The target is an SbsA Ig-like domain-containing protein from Anabaena, or possibly one domain of it. Its binding site combines an exposed strand edge with a neighbouring hydrophobic surface formed largely by short helices.

Target sequence: MPQPTFSDLFDNNTTLISSADFDAPTKTLTVVFSDAVTATQAFGAIVQSGQEWLVQNTDQSVNLASSAPTRNTSSRNGVAKDQINLSFQVYAPASDITYDPLQL

The starting design is an 86-residue minibinder that pairs its first strand with that edge and lays its second helix across the hydrophobic surface.

Starting sequence: SKYRIIIEMKIKKNEEVVKKLKENFPNVEIKEDEDYYTVIIGRESFKSKNTPLSLFLSALLDILKLAKIDGDIPIPGELKNFFDFD

The two are predicted to dock like this:
């Protein structure tokens, strides 16, 4: 029924996302990352923050969903690392296969 | 409706980073520090459906573009198949 709030999507990783603020008068969303964050970590942080709400959401009027994450060990350049797998489902009107994530 | 998305983060200094940032984000602000650049990018969104979800996805795409400029993807916990749809 209700769409997620900005807090539902951006406030679930306060270690890496220093702040996420929506200013209604200026219609401006400002996202600030912690000093220790690389751009790659920022990507992971936003994905993980939004995913936390999406996995728990049962309201099918929301056109983005996510499944519980899975984990496996993988090798990168000869070094064993944890691989965290996240999946998202985007729903669009049934017509053709074209989709635009900014229309959700 | 016209919405603005502002992303602020620190990126390790690299000779080509400034050039690539200005090419990809014409209005980028870059502040120099000893070991890193503080990068502030702004983008206007003109989509009529500017919900928290759509702005979340817009921010995600901007960060992905920054990650491609700053270095290799992925990081721990990253999605290899996040955009598997064609």
């Amino acid at each position: 029924m209700p769409q997620p709030t900005f807090s539902d999507l951006f406030d679930n990783n306060t270690t890496l996302i220093s702040s996420a603020d929506f200013d209604a008068p200026t219609k401006t969303l400002t996202v600030v990352f912690s000093d220790a964050v690389t751009a790659t970590q920022a990507f992971g942080a936003i994905v993980q923050s939004g995913q936390e709400w999406l996995v728990q959401n049962t309201d099918q009027s929301v056109n983005l969903a996510s499944s519980a994450p899975t984990r496996n060990t993988s090798s990168r350049n000869g070094v064993a690392k944890d691989q965290i797998n996240l999946s998202f489902q985007v729903y669009a009107p049934a017509s053709d296969i074209t989709y635009d994530p900014l229309q959700l | 409706s016209k919405y603005r998305i502002i992303i602020e983060m620190k990126i390790k200094k690299n000779e080509e980073v400034v050039k690539k940032l200005k090419e990809n984000f014409p209005n980028v602000e870059i502040k120099e520090d000893e070991d890193y650049y503080t990068v502030i990018i702004g983008r206007e969104s003109f989509k009529s459906k500017n919900t928290p979800l759509s702005l979340f996805l817009s921010a995600l795409l901007d960060i992905l573009k920054l990650a491609k400029i700053d270095g290799d993807i992925p990081i721990p916990g990253e999605l290899k198949n996040f955009f598997d749809f064609d």

All structures here are computed, and every effect on binding is predicted from them rather than measured. Each trial makes substitutions in the template, the best design so far.

## Trial 1: Ile6, Ser54, Ala67

Are I6T, S54D and A67G harmful or helpful?

Result: Harmful, by prediction. In the template, Ile6 rests against target Thr28 and Thr30, Ala67 meets target Ala39, and Ser54 grazes target Leu102. The variant has no reliable placement, so its contacts are unknown. Threonine may weaken the packing, and glycine may loosen the helix.

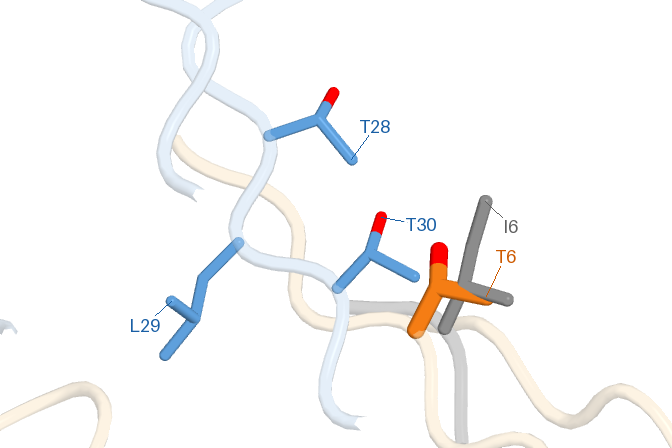
I6T beside target Thr28 and Thr30, with the old side chain gray, the new one orange and target residues blue. Throughout, dashed lines are the polar contacts of just the one model drawn; only those that persist from model to model count as bonds in the text.

## Trial 2: Arg4, Ile63, Ile73

Do R4Y, I63F and I73T make the binder stickier?

Result: No, it is predicted to be less sticky. Binder Arg4 pairs with the target strand, Ile73 brushes target Thr40, and Ile63 fits among target Phe33, Ala42 and Phe43. Phenylalanine might crowd that pocket, though the new complex is too uncertain to tell.

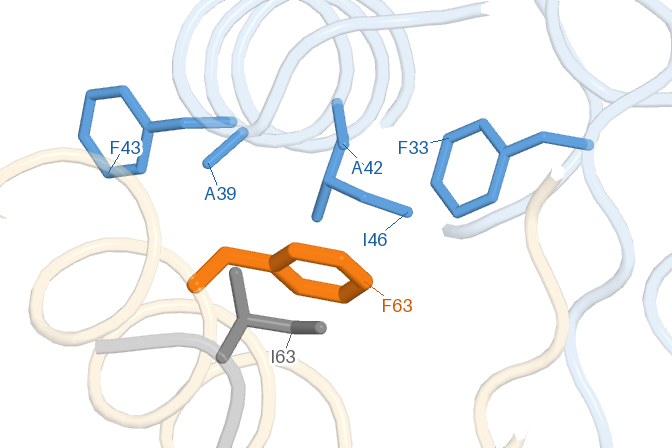
I63F among target Phe33, Ala42 and Phe43.

## Trial 3: Tyr3, Leu53, Gly77

Which label suits Y3D, L53F and G77F: beneficial, detrimental or neutral?

Result: Detrimental, as modelled. Binder Tyr3 lies against target Phe22 and Lys27, and Leu53 against target Pro4 and Leu9; Gly77 has no lasting partner. No dependable complex emerges, perhaps partly because aspartate cannot replace an aromatic ring's packing.

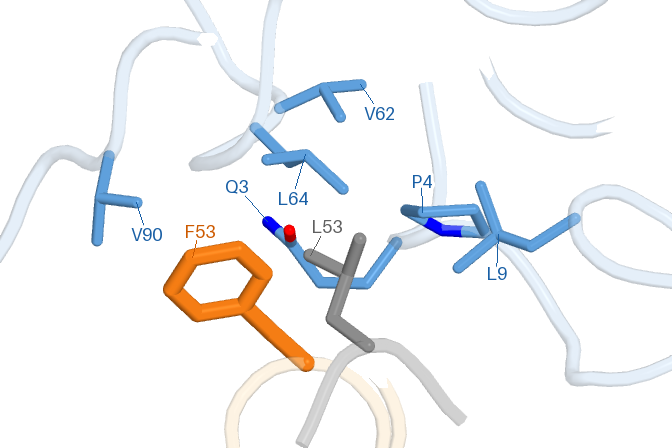
L53F near target Pro4, Leu9 and Val62.

## Trial 4: Met9, Lys80, Phe85

Which way does binding move with M9Q, K80L and F85Y?

Result: Nowhere; predicted binding stays about flat, and the template is kept. Binder Met9 touches target Phe33, Ala39 and Ala42. Glutamine retains only the first, but hydrogen-bonds to the target Val37 backbone, plausibly an even trade. Binder Ile73 gains contact with target Thr40, while positions 80 and 85 remain unengaged.

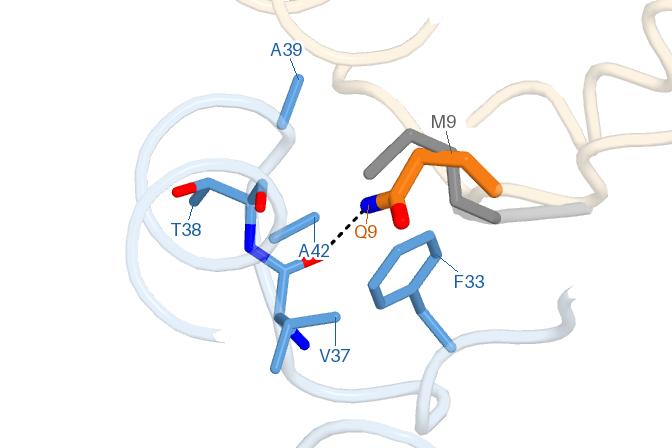
M9Q beside target Phe33, Val37 and Ala39.

## Trial 5: Asp70, Asp72, Phe82

Do D70Y, D72Y and F82M leave affinity intact?

Result: No, predicted affinity drops. Binder Asp70 meets target Ala39, Asp72 skims target Thr40, and Phe82 makes no consistent contact. These sparse contacts do not explain the loss, and the variant's position is unresolved.

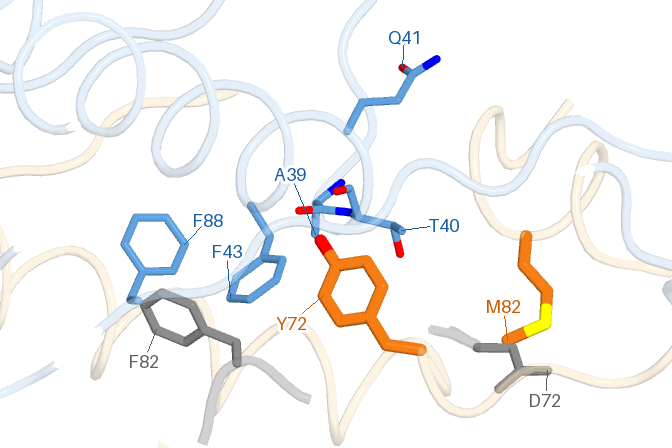
F82M and D72Y overlaid on the template's pose, near target Ala39, Thr40 and Phe43.

## Trial 6: Glu8, Phe56

Do E8K and F56R harm or help?

Result: They harm predicted binding. Binder Phe56 nestles among target Leu9, Phe10, Ile46 and Gly50, where burying arginine's charge would probably be costly. Binder Glu8 pairs with the target strand through its backbone, as lysine could too, but no trustworthy complex confirms this.

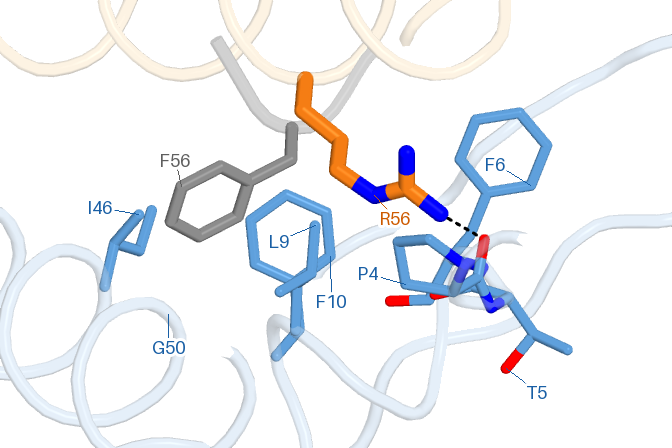
F56R among target Leu9, Phe10 and Ile46.

## Trial 7: Lys47, Leu66, Phe82

Is the binder stickier with K47N, L66A and F82Q?

Result: No, less sticky in the prediction. Binder Lys47 forms a salt bridge with target Asp100 and leans on target Leu102, while Leu66 just reaches target Ala39. Neutral asparagine cannot keep that bridge, which may contribute, although the new contacts are uncertain.

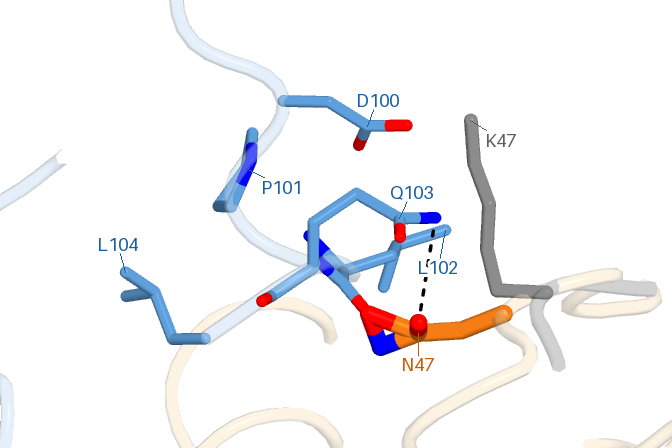
K47N near target Asp100 and Leu102.

## Trial 8: Ser58, Ala59, Phe82

Are S58Y, A59R and F82I beneficial, detrimental or neutral?

Result: Strongly detrimental, as computed. Binder Ala59 faces target Phe10, and Ser58 lightly touches target Leu102. The variant finds no convincing fit, possibly because arginine brings length and charge to a close hydrophobic contact.

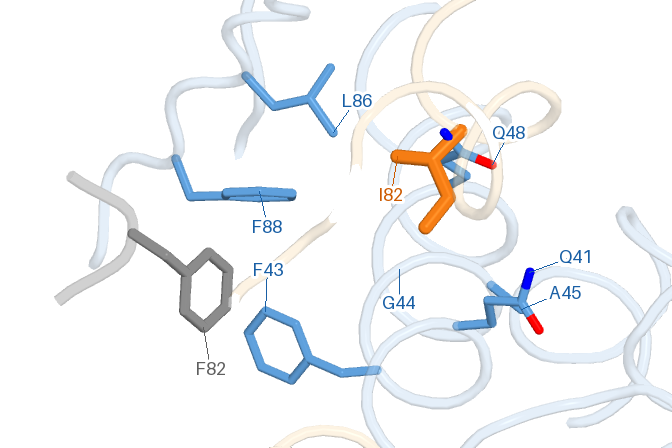
F82I overlaid on the template's pose, near target Gln41, Gly44 and Gln48.

## Trial 9: Pro52, Asp70, Asp72

Where does binding go with P52L, D70R and D72F?

Result: Downward, by prediction. Binder Pro52, near the start of the second helix, tucks against target Pro4, Thr5 and Phe6. Leucine may fit less neatly, but two negative charges also disappear, and the new arrangement is unclear.

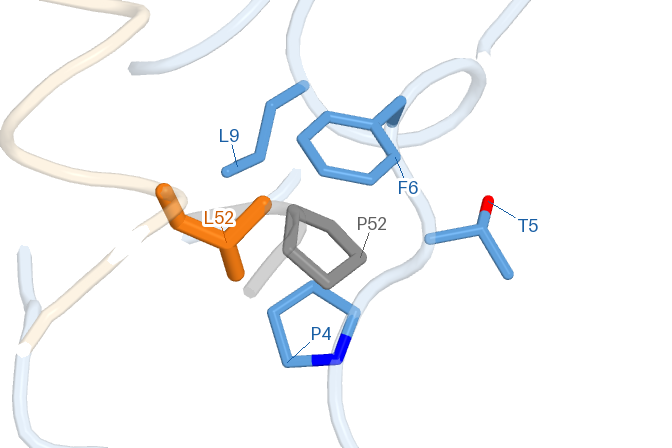
P52L beside target Pro4, Thr5 and Phe6.

## Trial 10: Lys47, Lys49, Pro52

Does affinity stay intact with K47H, K49Q and P52I?

Result: No, modelled affinity falls. The substitutions remove the lysine bridging to target Asp100, the lysine touching target Gln103 and Leu104, and the compact proline. Without a reliable new complex, any of these could be responsible.

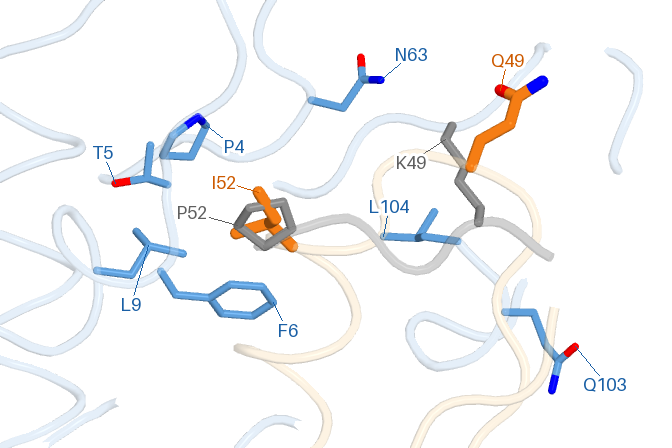
P52I and K49Q with target Pro4, Phe6, Gln103 and Leu104.

## Trial 11: Phe56, Leu57, Phe85

Are F56P, L57N and F85W harmful or helpful?

Result: Very harmful, the prediction suggests. Proline removes the buried ring of binder Phe56 and probably distorts the helix. Asparagine puts a polar group where Leu57 meets target Pro101 and Leu104. The variant cannot be placed with confidence.

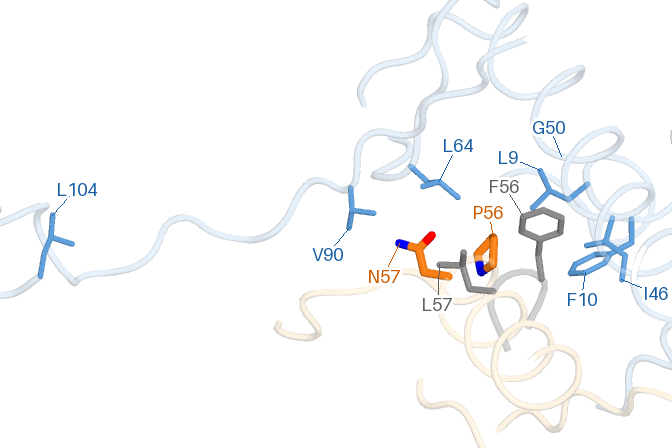
F56P and L57N near target Phe10, Ile46 and Leu104.

## Trial 12: Gly42, Phe56, Phe82

Do G42S, F56K and F82K make a stickier binder?

Result: No, it is modelled as far less sticky. Of these binder residues, only Phe56 steadily touches the target. Charge in its hydrophobic pocket is again a likely problem, though the new contacts are unknown and the other substitutions could disturb the fold.

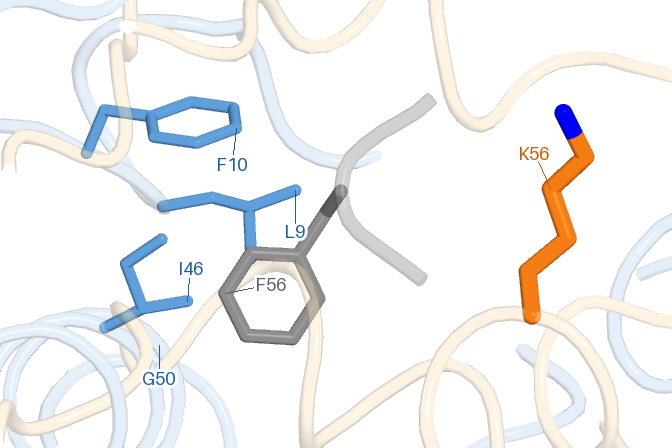
F56K overlaid on the template's pose, among target Leu9, Phe10 and Ile46.

## Trial 13: Asn14, Ser58, Asp72

Which describes N14D, S58H and D72E: beneficial, detrimental or neutral?

Result: Beneficial in the prediction, so all three enter the template. Faint contacts from Ser58 and Asp72 vanish, and none of the new residues steadily touches the target here. Elsewhere, binder Ile5 gains target Leu29, Ile63 replaces Leu60 against target Ile46, and Ala59 eases away from target Phe10. These contacts do not clearly explain the gain.

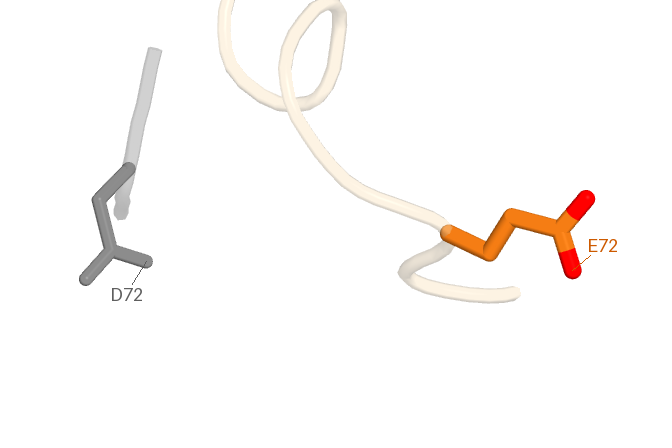
D72E with the old binder overlaid on the new pose and no target residue close enough to draw.

## Trial 14: Glu8, Leu55, Leu57

In which direction do E8M, L55N and L57F move binding?

Result: Sharply downward, as predicted. Binder Leu55 contacts target Phe6 and Phe22, Leu57 now meets target Leu64, and Glu8 lies along target Val32. The variant has no clear fit; polar asparagine against two aromatic rings is a plausible cause.

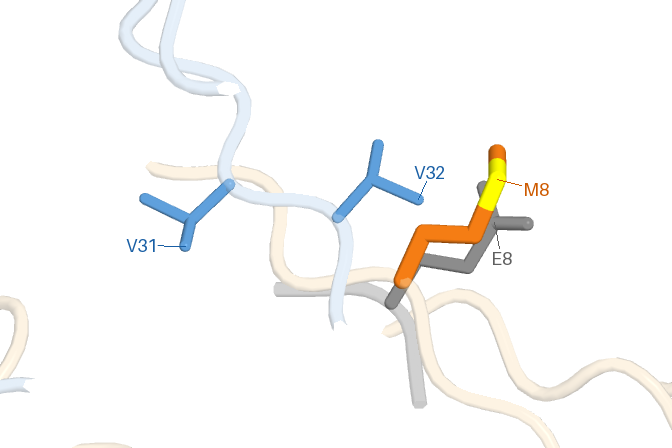
E8M beside target Val31 and Val32.

## Trial 15: Thr51, Ala59

Do T51P and A59V leave affinity unchanged?

Result: No, predicted affinity increases, and both carry forward. Where binder Ala59 only grazes target Phe10 and Ile46, valine sits against both, apparently filling space without arginine's length or charge. Pro51 scarcely touches the target but may steady the start of the helix. Nearby packing rearranges too, with binder Leu55 gaining target Leu29. Neither substitution is tested alone.

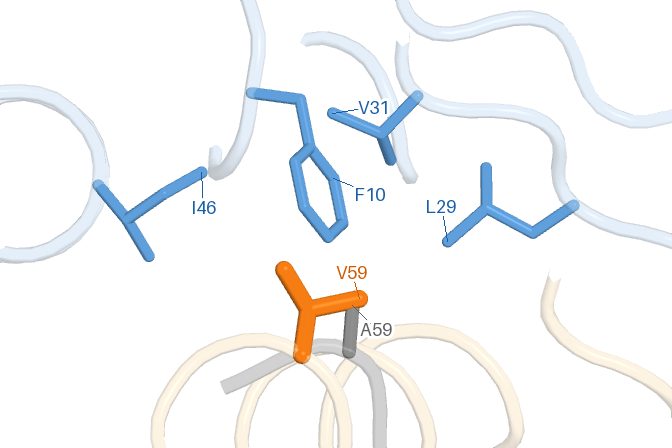
A59V among target Phe10, Leu29, Val31 and Ile46.

## Trial 16: Lys10, Leu53, Leu66

Do K10P, L53I and L66I harm or help?

Result: They help predicted binding and join the template. Pro10 gives up lysine's salt bridge to target Asp35 but rests against that residue and target Val37, while binder Tyr36 gains a hydrogen bond to the same aspartate. Ile53 keeps target Pro4 and Leu64 but loses Val62, and binder Ile66 has no steady partner. A closer fit at the strand's end may outweigh the lost bridge.

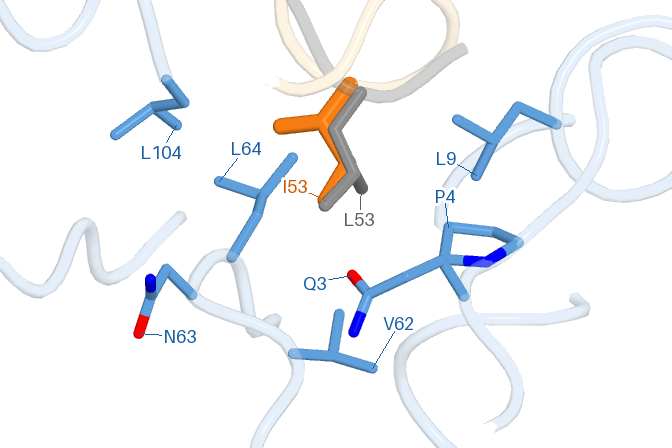
L53I near target Pro4, Val62 and Leu64.

## Trial 17: Tyr36, Pro51, Leu60

Does the binder get stickier with Y36I, P51T and L60A?

Result: No, less sticky as modelled, so the template stands. Ile36 loses the hydrogen bond to target Asp35. Binder Leu60 presses against target Phe43, Ile46 and Phe88, whereas alanine hardly reaches the first two. The binder shifts, and new contacts, including restored Thr51 against target Gln3, apparently fail to compensate.

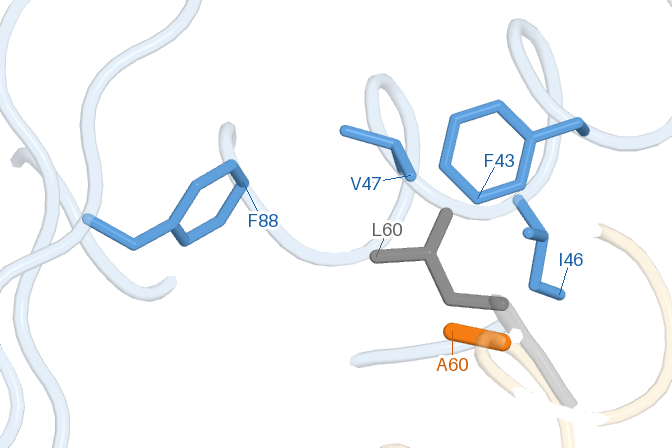
L60A beside target Phe43, Ile46 and Phe88.

## What this target wants

The best design comes from trial 16 and is predicted to bind far better than the start, with a confidently modelled interface. It carries K10P, N14D, T51P, L53I, S58H, A59V, L66I and D72E.

Final sequence: SKYRIIIEMPIKKDEEVVKKLKENFPNVEIKEDEDYYTVIIGRESFKSKNPPISLFLHVLLDILKIAKIDGEIPIPGELKNFFDFD

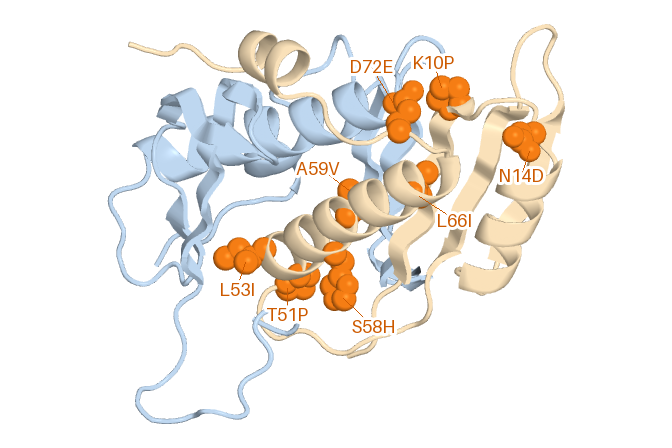
The final complex, with the target pale blue, the binder pale orange and side chains that differ from the start as orange spheres.

The predictions favor a binder strand whose positions 4, 6 and 8 pair with the target backbone from Lys27 to Phe33, with Pro10 and a hydrogen-bonding Tyr36 beside target Asp35. On the binder's second helix, they favor compact Pro52, aromatic Phe56, a modest hydrophobic side chain such as valine at 59, and leucine or isoleucine at 53, 55, 57, 60 and 63. The final model also places binder Phe82, Phe83 and Phe85 against the target, though no trial isolates their value.

The predictions disfavor charge at 56 or 59, proline in mid-helix, and smaller or polar replacements for the contacting leucines. Because substitutions always come in groups, each preference remains an inference.